The target is a bacterial transcriptional regulator of the IclR family.

Target sequence: MYTKDKTGIVMVGRAMEILDYLAGKDKPVGISEMAKDLSLPKATVFRLLNSLEEWNAVECSENEGYQLGCFLIKLGRSASKDLHLIDICKPYMDRIMKEVDENVNLAIEYENAMLSIYSTYSNSSVLSIKTIPISPMYCSAIGKAALAYYDDEKLAAYFKRQDLRKRTAKTIITREAFEKERERIRESGLAYDDEEYEEGLFCMATPLFNAEGAVVACISVSGGYGRMMAKKEKVAEVLRQAKEFIEIYTESMDRFEL

The binder is a nanobody, numbered sequentially along its chain rather than by an antibody scheme, and it starts as: EVQLVESGGGLVQAGGSLRLSCAASGFTFSENVMRWYRQAPGKQRVVVAVILPNEEIWYSNSVKGRFTISRDNAKNTVYLQMNSLKPEDTAVYYCARREEGSHPADKHWGQGTQVTVSS

Backbone model:
């Protein structure tokens, strides 16, 4: 049925890879390091960087390294101006954080992963539990909340991926093992990351539905295992309550508004 | 079998009041979120008030300050007190039930009660 996938213009794809590569760096990167890390010829990287720099998508610092440029801020602002979902969710996410004092994250599904689009952070935690910008679906609470509502064909295709890894002894990496988890999630409305992504972390998440019953986003609460387990029932309560109020607004959303 | 029966609708002049009731059966009422929706002629059904099992309440901006939702768990009944009614409030009013945290497809509806506000 779908007959065209990653067969577009190769140099556009490579330009995107450079942008994505630079987004993951803390400081400017030179051409030689970039070419090595991306397994691309230096001449190719040079030409791509020149074109990106012409658009201000990258910039070169005085010490001859490249970093992302301000054009991407413009694109990001434009892309996010129609995300009414953040405006809807923010007050309820702030309330969750205030009530349980753990990190709260809002994410949408993007290319079989979860893209974080808004987070609020605990005021009193001395441990920094960073929100991962893009998280795998199979081993994160927020991802499993969405994955549980893939249709059977899409779910089966997901679990054929070669990059599913047992990150801990508890990580679920097979379609068969996930079926029990999917049923549990659908029955309770909650997904758990019970040290599946990383030992010492516990996360709880719930999907957000539109009127058609499609998952439009997920919200999660994340923290250290001991803290989360001590307040597990309260976290579940406040997360379910927030979901009920948020879904009043998402119920009226058109599919194209998200 | 889940049953929701709305009553209390009717014709009223602008500025008047009505109290709607929704009698519920076939589920554990005290554990369910109860909602009032309305559907104006030619429009989509929209939510106007929600009450959670813990009695936390939400109102749409169009009715906030004029409508009051309440529940009586002993009678398995949810109410909507509608004051200061406007012609814009003319609609069929529905109650709906859904277990907290459940999928939208699991929602149950009543048959509706007509409210007509004359100018």
């Amino acid at each position: 049925m779908y007959t065209k996938d990653k067969t577009g213009i190769v140099m556009v794809g490579r330009a995107m890879e450079i942008l994505d590569y630079l987004a993951g760096k803390d400081k400017p990167v030179g051409i030689s390091e970039m070419a090595k890390d991306l397994s691309l010829p230096k001449a190719t990287v040079f030409r791509l960087l020149n074109s990106l720099e012409e658009w201000n998508a990258v910039e070169c610092s005085e010490n001859e390294g490249y970093q992302l440029g301000c054009f991407l801020i413009k694109l990001g602002r434009s892309a996010s101006k129609d995300l009414h979902l953040i405006d809807i969710c923010k007050p309820y996410m702030d309330r969750i954080m205030k009530e349980v004092d753990e990190n709260v994250n809002l994410a949408i599904e993007y290319e079989n992963a979860m893209l974080s689009i808004y987070s609020t952070y605990s005021n009193s935690s001395v441990l920094s539990i960073k929100t991962i910008p893009i998280s795998p679906m199979y081993c994160s609470a927020i991802g499993k909340a969405a994955l549980a509502y893939y249709d059977d064909e899409k779910l089966a295709a997901y679990f054929k991926r070669q990059d599913l890894r047992k990150r801990t002894a508890k990580t679920i990496i097979t379609r068969e093992a996930f079926e029990k988890e999917r049923e549990r999630i659908r029955e309770s409305g909650l997904a758990y990351d019970d040290e599946e992504y990383e030992e010492g972390l516990f996360c709880m998440a719930t999907p957000l539905f539109n009127a058609e019953g499609a998952v439009v986003a997920c919200i999660s609460v994340s923290g250290g295992y001991g803290r989360m387990m001590a307040k597990k029932e309260k976290v579940a309560e406040v997360l379910r309550q927030a979901k009920e109020f948020i879904e009043i607004y998402t119920e009226s959303m058109d599919r194209f508004e998200l | 079998e889940v049953q929701l029966v709305e009553s209390g609708g009717g014709l009223v002049q602008a500025g008047g009041s009505l109290r709607l009731s929704c009698a519920a059966s076939g589920f554990t009422f005290s554990e369910n979120v109860m909602r009032w929706y309305r559907q104006a002629p030619g429009k989509q059904r929209v939510v106007v008030a929600v009450i959670l099992p813990n009695e936390e309440i939400w109102y749409s901006n169009s009715v906030k300050g004029r409508f009051t939702i309440s529940r009586d768990n002993a009678k398995n009944t949810v109410y909507l007190q509608m004051n200061s009614l406007k012609p814009e409030d003319t609609a069929v009013y529905y109650c709906a039930r859904r277990e907290e945290g459940s999928h939208p497809a699991d929602k149950h509806w009543g048959q509706g009660t007509q409210v007509t506000v004359s100018s």

The site centers on a target helix running through Arg240 to Glu251, where acidic Glu244, Glu247 and Glu251 lie beside a hydrophobic patch of Phe245, Ile248 and Tyr249. Nearby target residues include Arg95, Tyr149, Phe209 and Gly213. All structures and outcomes here reflect a prediction model's view of the interface, and none is a laboratory measurement.

The first variant combines Val33Arg in CDR1 with Arg98Tyr in CDR3, and the calculation strongly disfavors it. In the starting design, Val33 rests against target Glu244, and Arg98 forms salt bridges with Glu244 and Glu247. The variant cannot be placed reliably on the target. Crowding at position 33 and loss of charge at 98 are both plausible causes, and the starting design remains the running best.

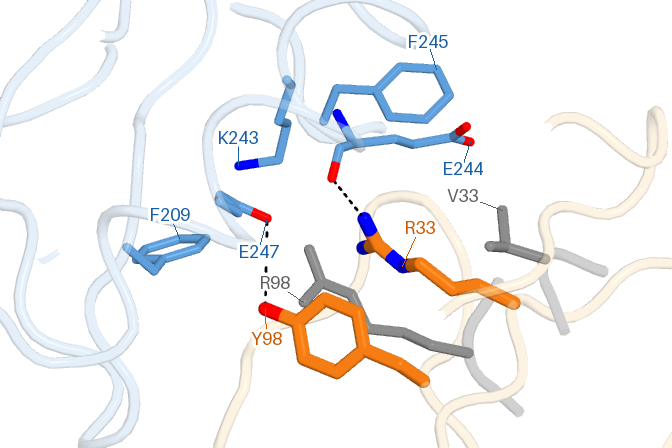
Val33Arg and Arg98Tyr near target Glu244, Phe245 and Glu247, with old side chains in gray, new ones in orange and target residues in blue. The close-ups each come from a single predicted structure, whose polar contacts are dashed; the discussion ignores those that don't recur across predictions.

Leu52His, in CDR2, is predicted to destabilize the complex severely. Leucine lies against target Gln241 and Phe245, whereas histidine leaves the binding mode uncertain. A polar, rigid ring may be a poor substitute for an aliphatic side chain beside Phe245.

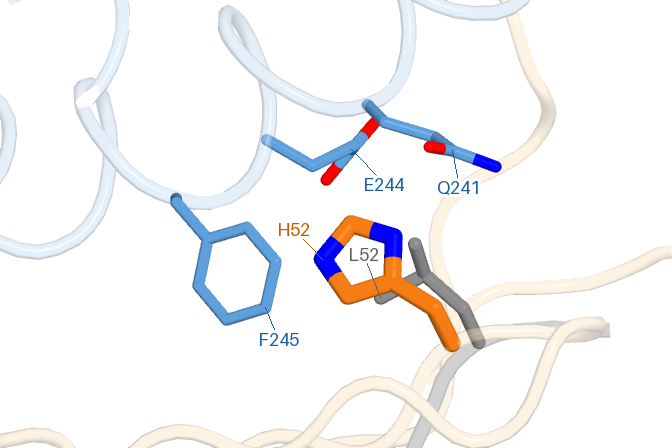
Leu52His with target Gln241, Glu244 and Phe245.

Leu52Ser is predicted to diminish binding sharply. No dependable arrangement emerges, and serine is probably too short and polar to cover target Gln241 and Phe245 as leucine does. Together, the two substitutions suggest that this position needs nonpolar bulk, and Leu52 stays.

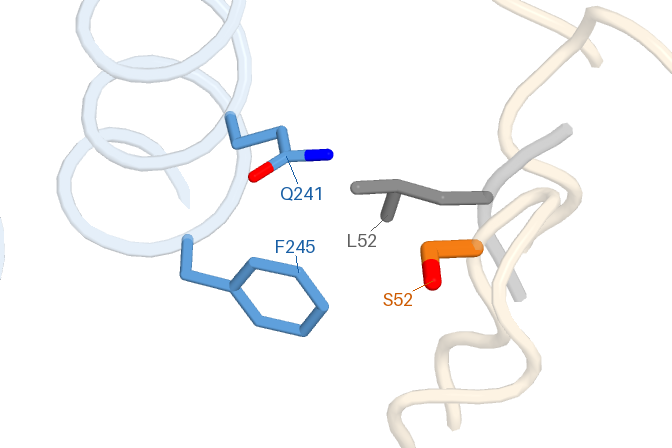
Leu52Ser with target Gln241 and Phe245.

Pro104Phe, in CDR3, is predicted to be neutral and is not carried forward. Proline touches target Phe209, and phenylalanine extends that contact to Asn210, Ala211 and Glu251. Meanwhile, binder Glu100 loses its contact with target Arg240, so the wider footprint may be offset elsewhere in the loop.

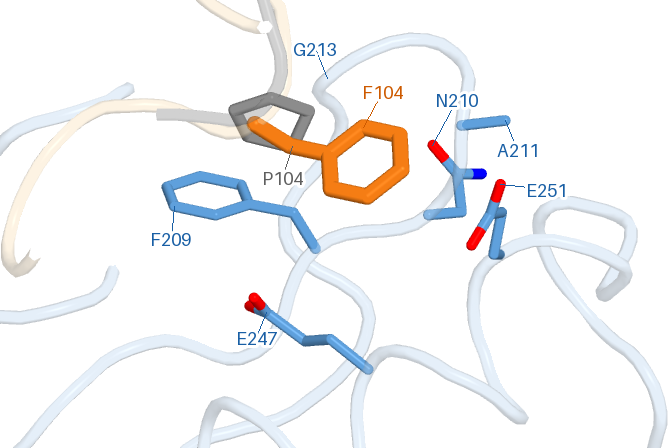
Pro104Phe among target Phe209, Asn210, Ala211 and Glu251.

Lys107Arg, also in CDR3, is favored by the calculation and becomes the running best. Both side chains form a salt bridge with target Glu251, but arginine's broad guanidinium group may meet the carboxylate with better geometry. Binder Pro104 also gains a contact with target Gly213, suggesting a small adjustment of the loop.

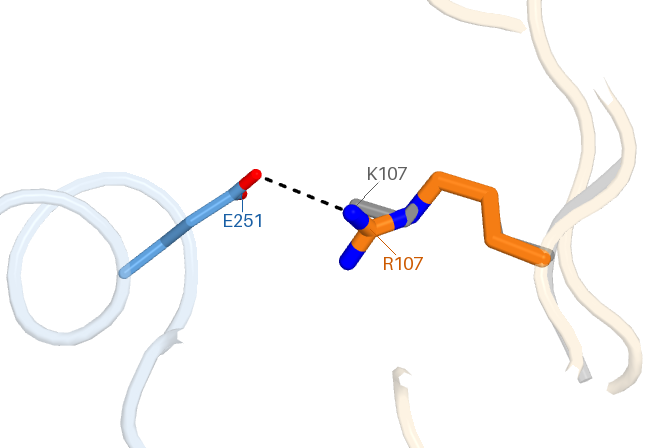
Lys107Arg beside target Glu251.

Pairing Glu56Val in CDR2 with Pro104Ile is predicted to be deleterious, and neither change is kept. Valine lies against target Gln241 and Phe245 but cannot reproduce glutamate's salt bridge with Arg95. Isoleucine retains target Phe209 and exchanges Gly213 for Glu251. The lost charge pair is a likely cost, although this variant alone cannot separate the changes.

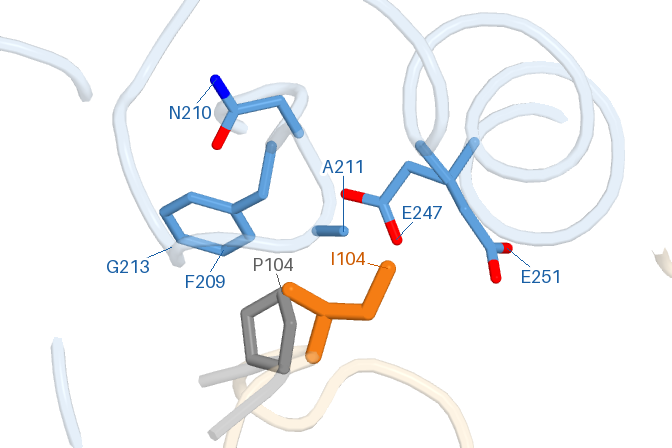
Pro104Ile with target Phe209, Gly213 and Glu251.

Glu56Phe together with Arg107Lys is predicted to destabilize the complex greatly. The running best has salt bridges from these positions to target Arg95 and Glu251, while the variant has no trustworthy placement. Returning to lysine undoes the earlier gain, and an uncharged ring at position 56 probably adds to the damage. Both changes are dropped.

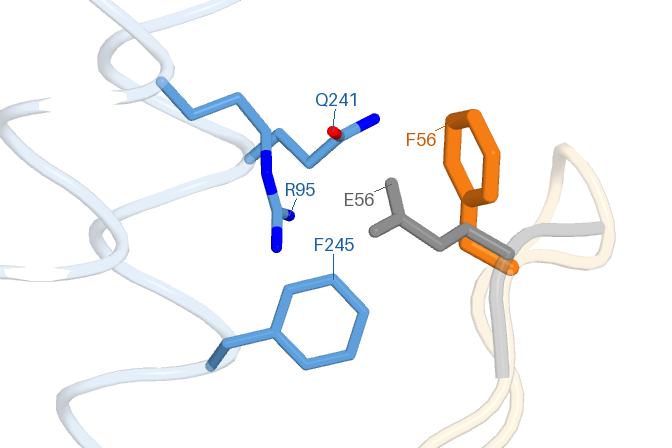
Glu56Phe near target Arg95, Gln241 and Phe245.

Arg35Tyr, in CDR1, is disfavored by the calculation. Arginine pairs with both Glu244 and Glu251 of the target, whereas tyrosine offers only a hydrogen bond to Glu244. A new contact between binder Val47 and target Ile248 apparently does not compensate for removing a positive charge from this acidic surface, so Arg35 stays.

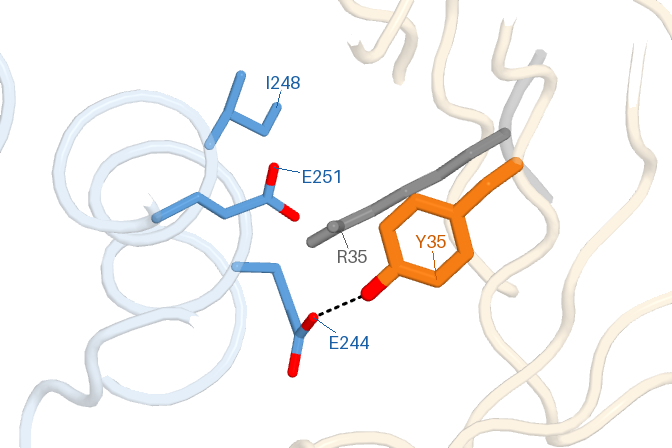
Arg35Tyr with target Glu244, Ile248 and Glu251.

Asn54Leu, in CDR2, is predicted to be highly deleterious and is set aside. Asparagine only grazes target Gln241, and the leucine variant cannot be positioned with confidence, so the contacts do not explain the size of the effect. One possibility is that asparagine supports a turn in the loop that leucine accommodates poorly.

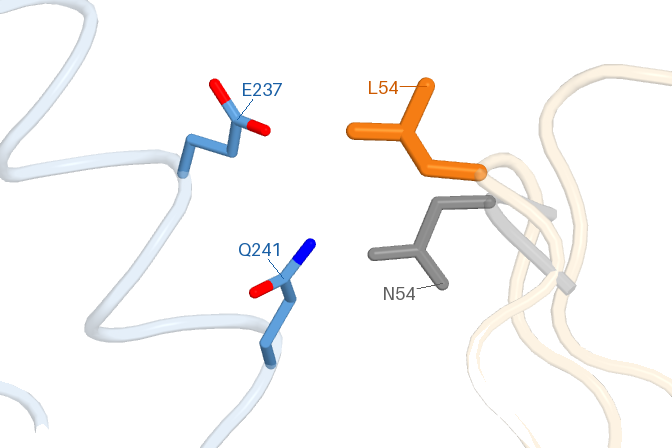
Asn54Leu near target Glu237 and Gln241.

With Val33Arg and Arg35Lys together, binding is predicted to diminish drastically, and the running best is unchanged. Valine's contact with target Glu244 and arginine's bridges to Glu244 and Glu251 give way to an unresolved interface. Both variants containing Arg33 fare badly, which hints at limited room despite the acidic surroundings, but neither isolates that change.

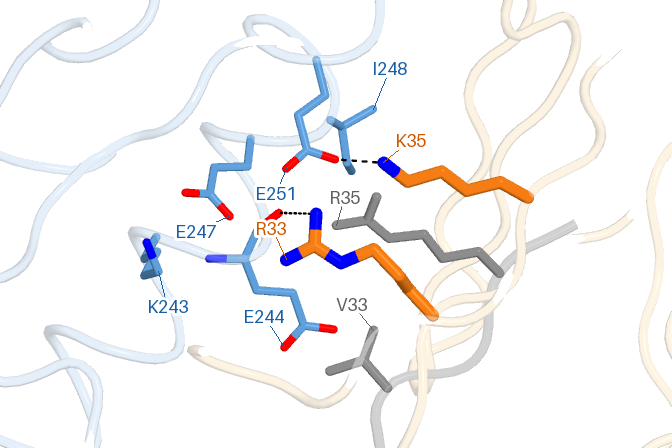
Val33Arg and Arg35Lys with target Glu244, Glu247, Ile248 and Glu251.

Pro104Phe, now in the presence of Arg107, is strongly disfavored by the calculation and is discarded. Proline sits against target Phe209 and Gly213, while phenylalanine yields no reliable complex. The same change is neutral alongside Lys107, so its effect appears to depend on context. Perhaps the loop arrangement with Arg107 leaves less room for a large ring.

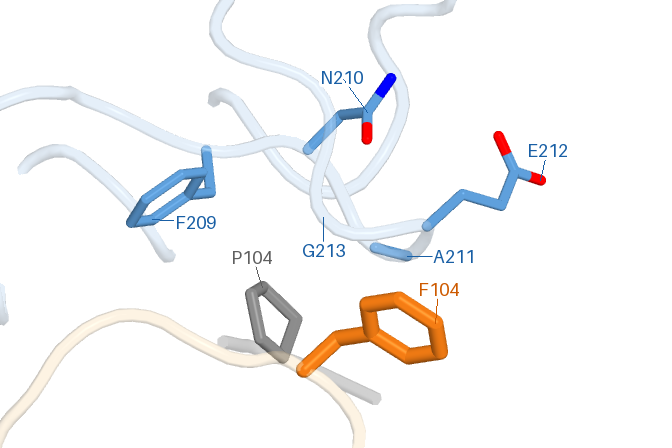
Pro104Phe with target Phe209, Asn210, Ala211 and Gly213.

Glu56Val on its own is predicted to destabilize the complex. Valine preserves the contact with target Phe245 but gives up the salt bridge to Arg95. Every variant that removes this carboxylate falls behind, supporting the inference that the charge pair matters, and Glu56 is retained.

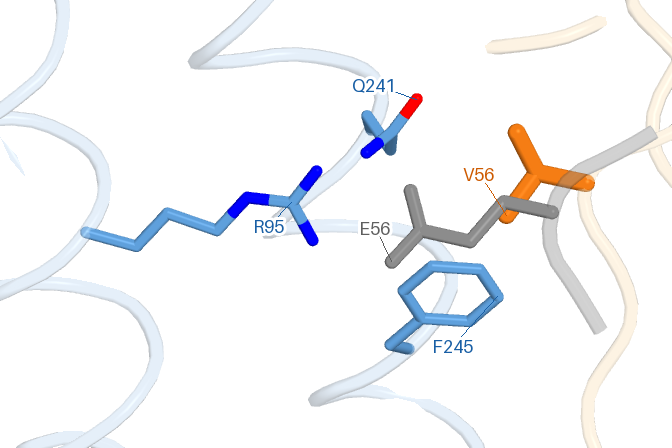
Glu56Val beside target Arg95, Gln241 and Phe245.

Glu99Arg, in CDR3, is predicted to boost binding greatly and becomes the running best. Glutamate has no persistent partner on the target, whereas arginine reaches the backbone of target Glu187 and forms a hydrogen bond. Reversing the charge may also ease repulsion from a site rich in glutamates.

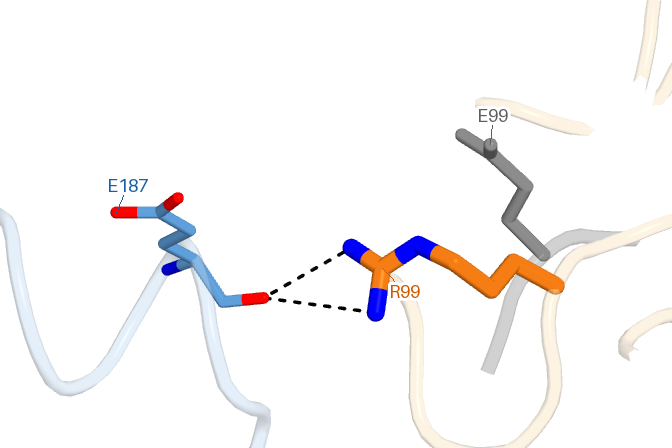
Glu99Arg beside target Glu187.

Ile57Thr in CDR2 with Arg98Lys in CDR3 is predicted to be beneficial, and both changes join the running best. Position 57 only brushes target Phe245 before and after. Arg98 at this stage bridges to target Glu244, Glu247 and Glu251, while lysine keeps only Glu244. Binder Pro104 also trades its contact with target Gly213 for one with Glu251. These contacts do not readily explain the gain, and neither change can be credited alone.

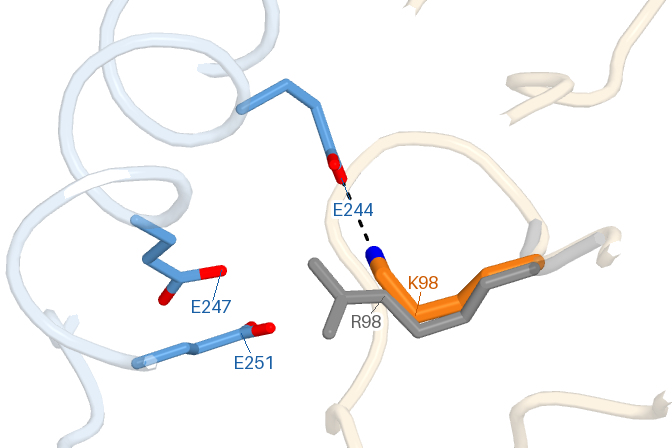
Arg98Lys with target Glu244, Glu247 and Glu251.

Val50Ile in CDR2 with His103Leu in CDR3 is heavily disfavored by the calculation and is not kept. Position 50 meets target Ile248 either way. Histidine fits against target Tyr149, Phe209 and Gly213 and hydrogen bonds to the Gly213 backbone, but leucine retains only Phe209. Binder Arg99 also loses its bond to target Glu187, although binder Arg35 regains a bridge to Glu244. The lost histidine contacts seem the likelier cause, but a cost from Ile50 cannot be excluded.

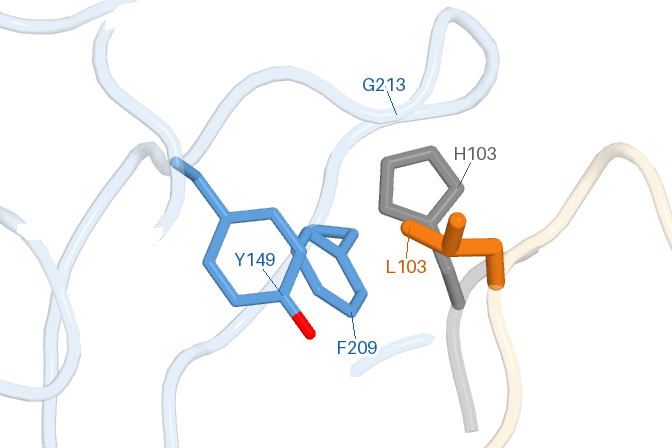
His103Leu among target Tyr149, Phe209 and Gly213.

The best design overall carries Ile57Thr, Arg98Lys, Glu99Arg and Lys107Arg. The calculation strongly favors it over the start and models its interface with confidence.

Final sequence: EVQLVESGGGLVQAGGSLRLSCAASGFTFSENVMRWYRQAPGKQRVVVAVILPNEETWYSNSVKGRFTISRDNAKNTVYLQMNSLKPEDTAVYYCARKREGSHPADRHWGQGTQVTVSS

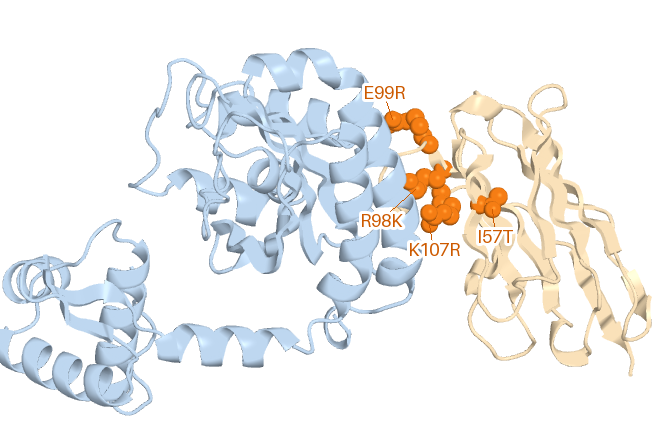
The whole final complex, with the target in pale blue, the binder in pale orange and the side chains that differ from the start as orange spheres.

Against this target, the predictions favor positive binder side chains facing the acidic helix: Arg35 and Arg107 toward Glu251, and Lys98 toward Glu244. They also favor arginine at position 99, within reach of the target's Glu187 backbone, and a negative charge at position 56 opposite target Arg95. Binder Val50, Leu52 and Trp58 supply nonpolar cover for target Phe245, Ile248 and Tyr249, although only Leu52 is varied alone. In CDR3, the favored design keeps His103 for its ring contacts and hydrogen bond, and compact Pro104 beside target Phe209.

The predictions argue against polar replacements for Leu52, removing the charge at 35 or 56, leucine at 54, and phenylalanine at 104 when Arg107 is present. Arg33, Tyr98 and Leu103 also look unfavorable, though that evidence comes only from paired changes.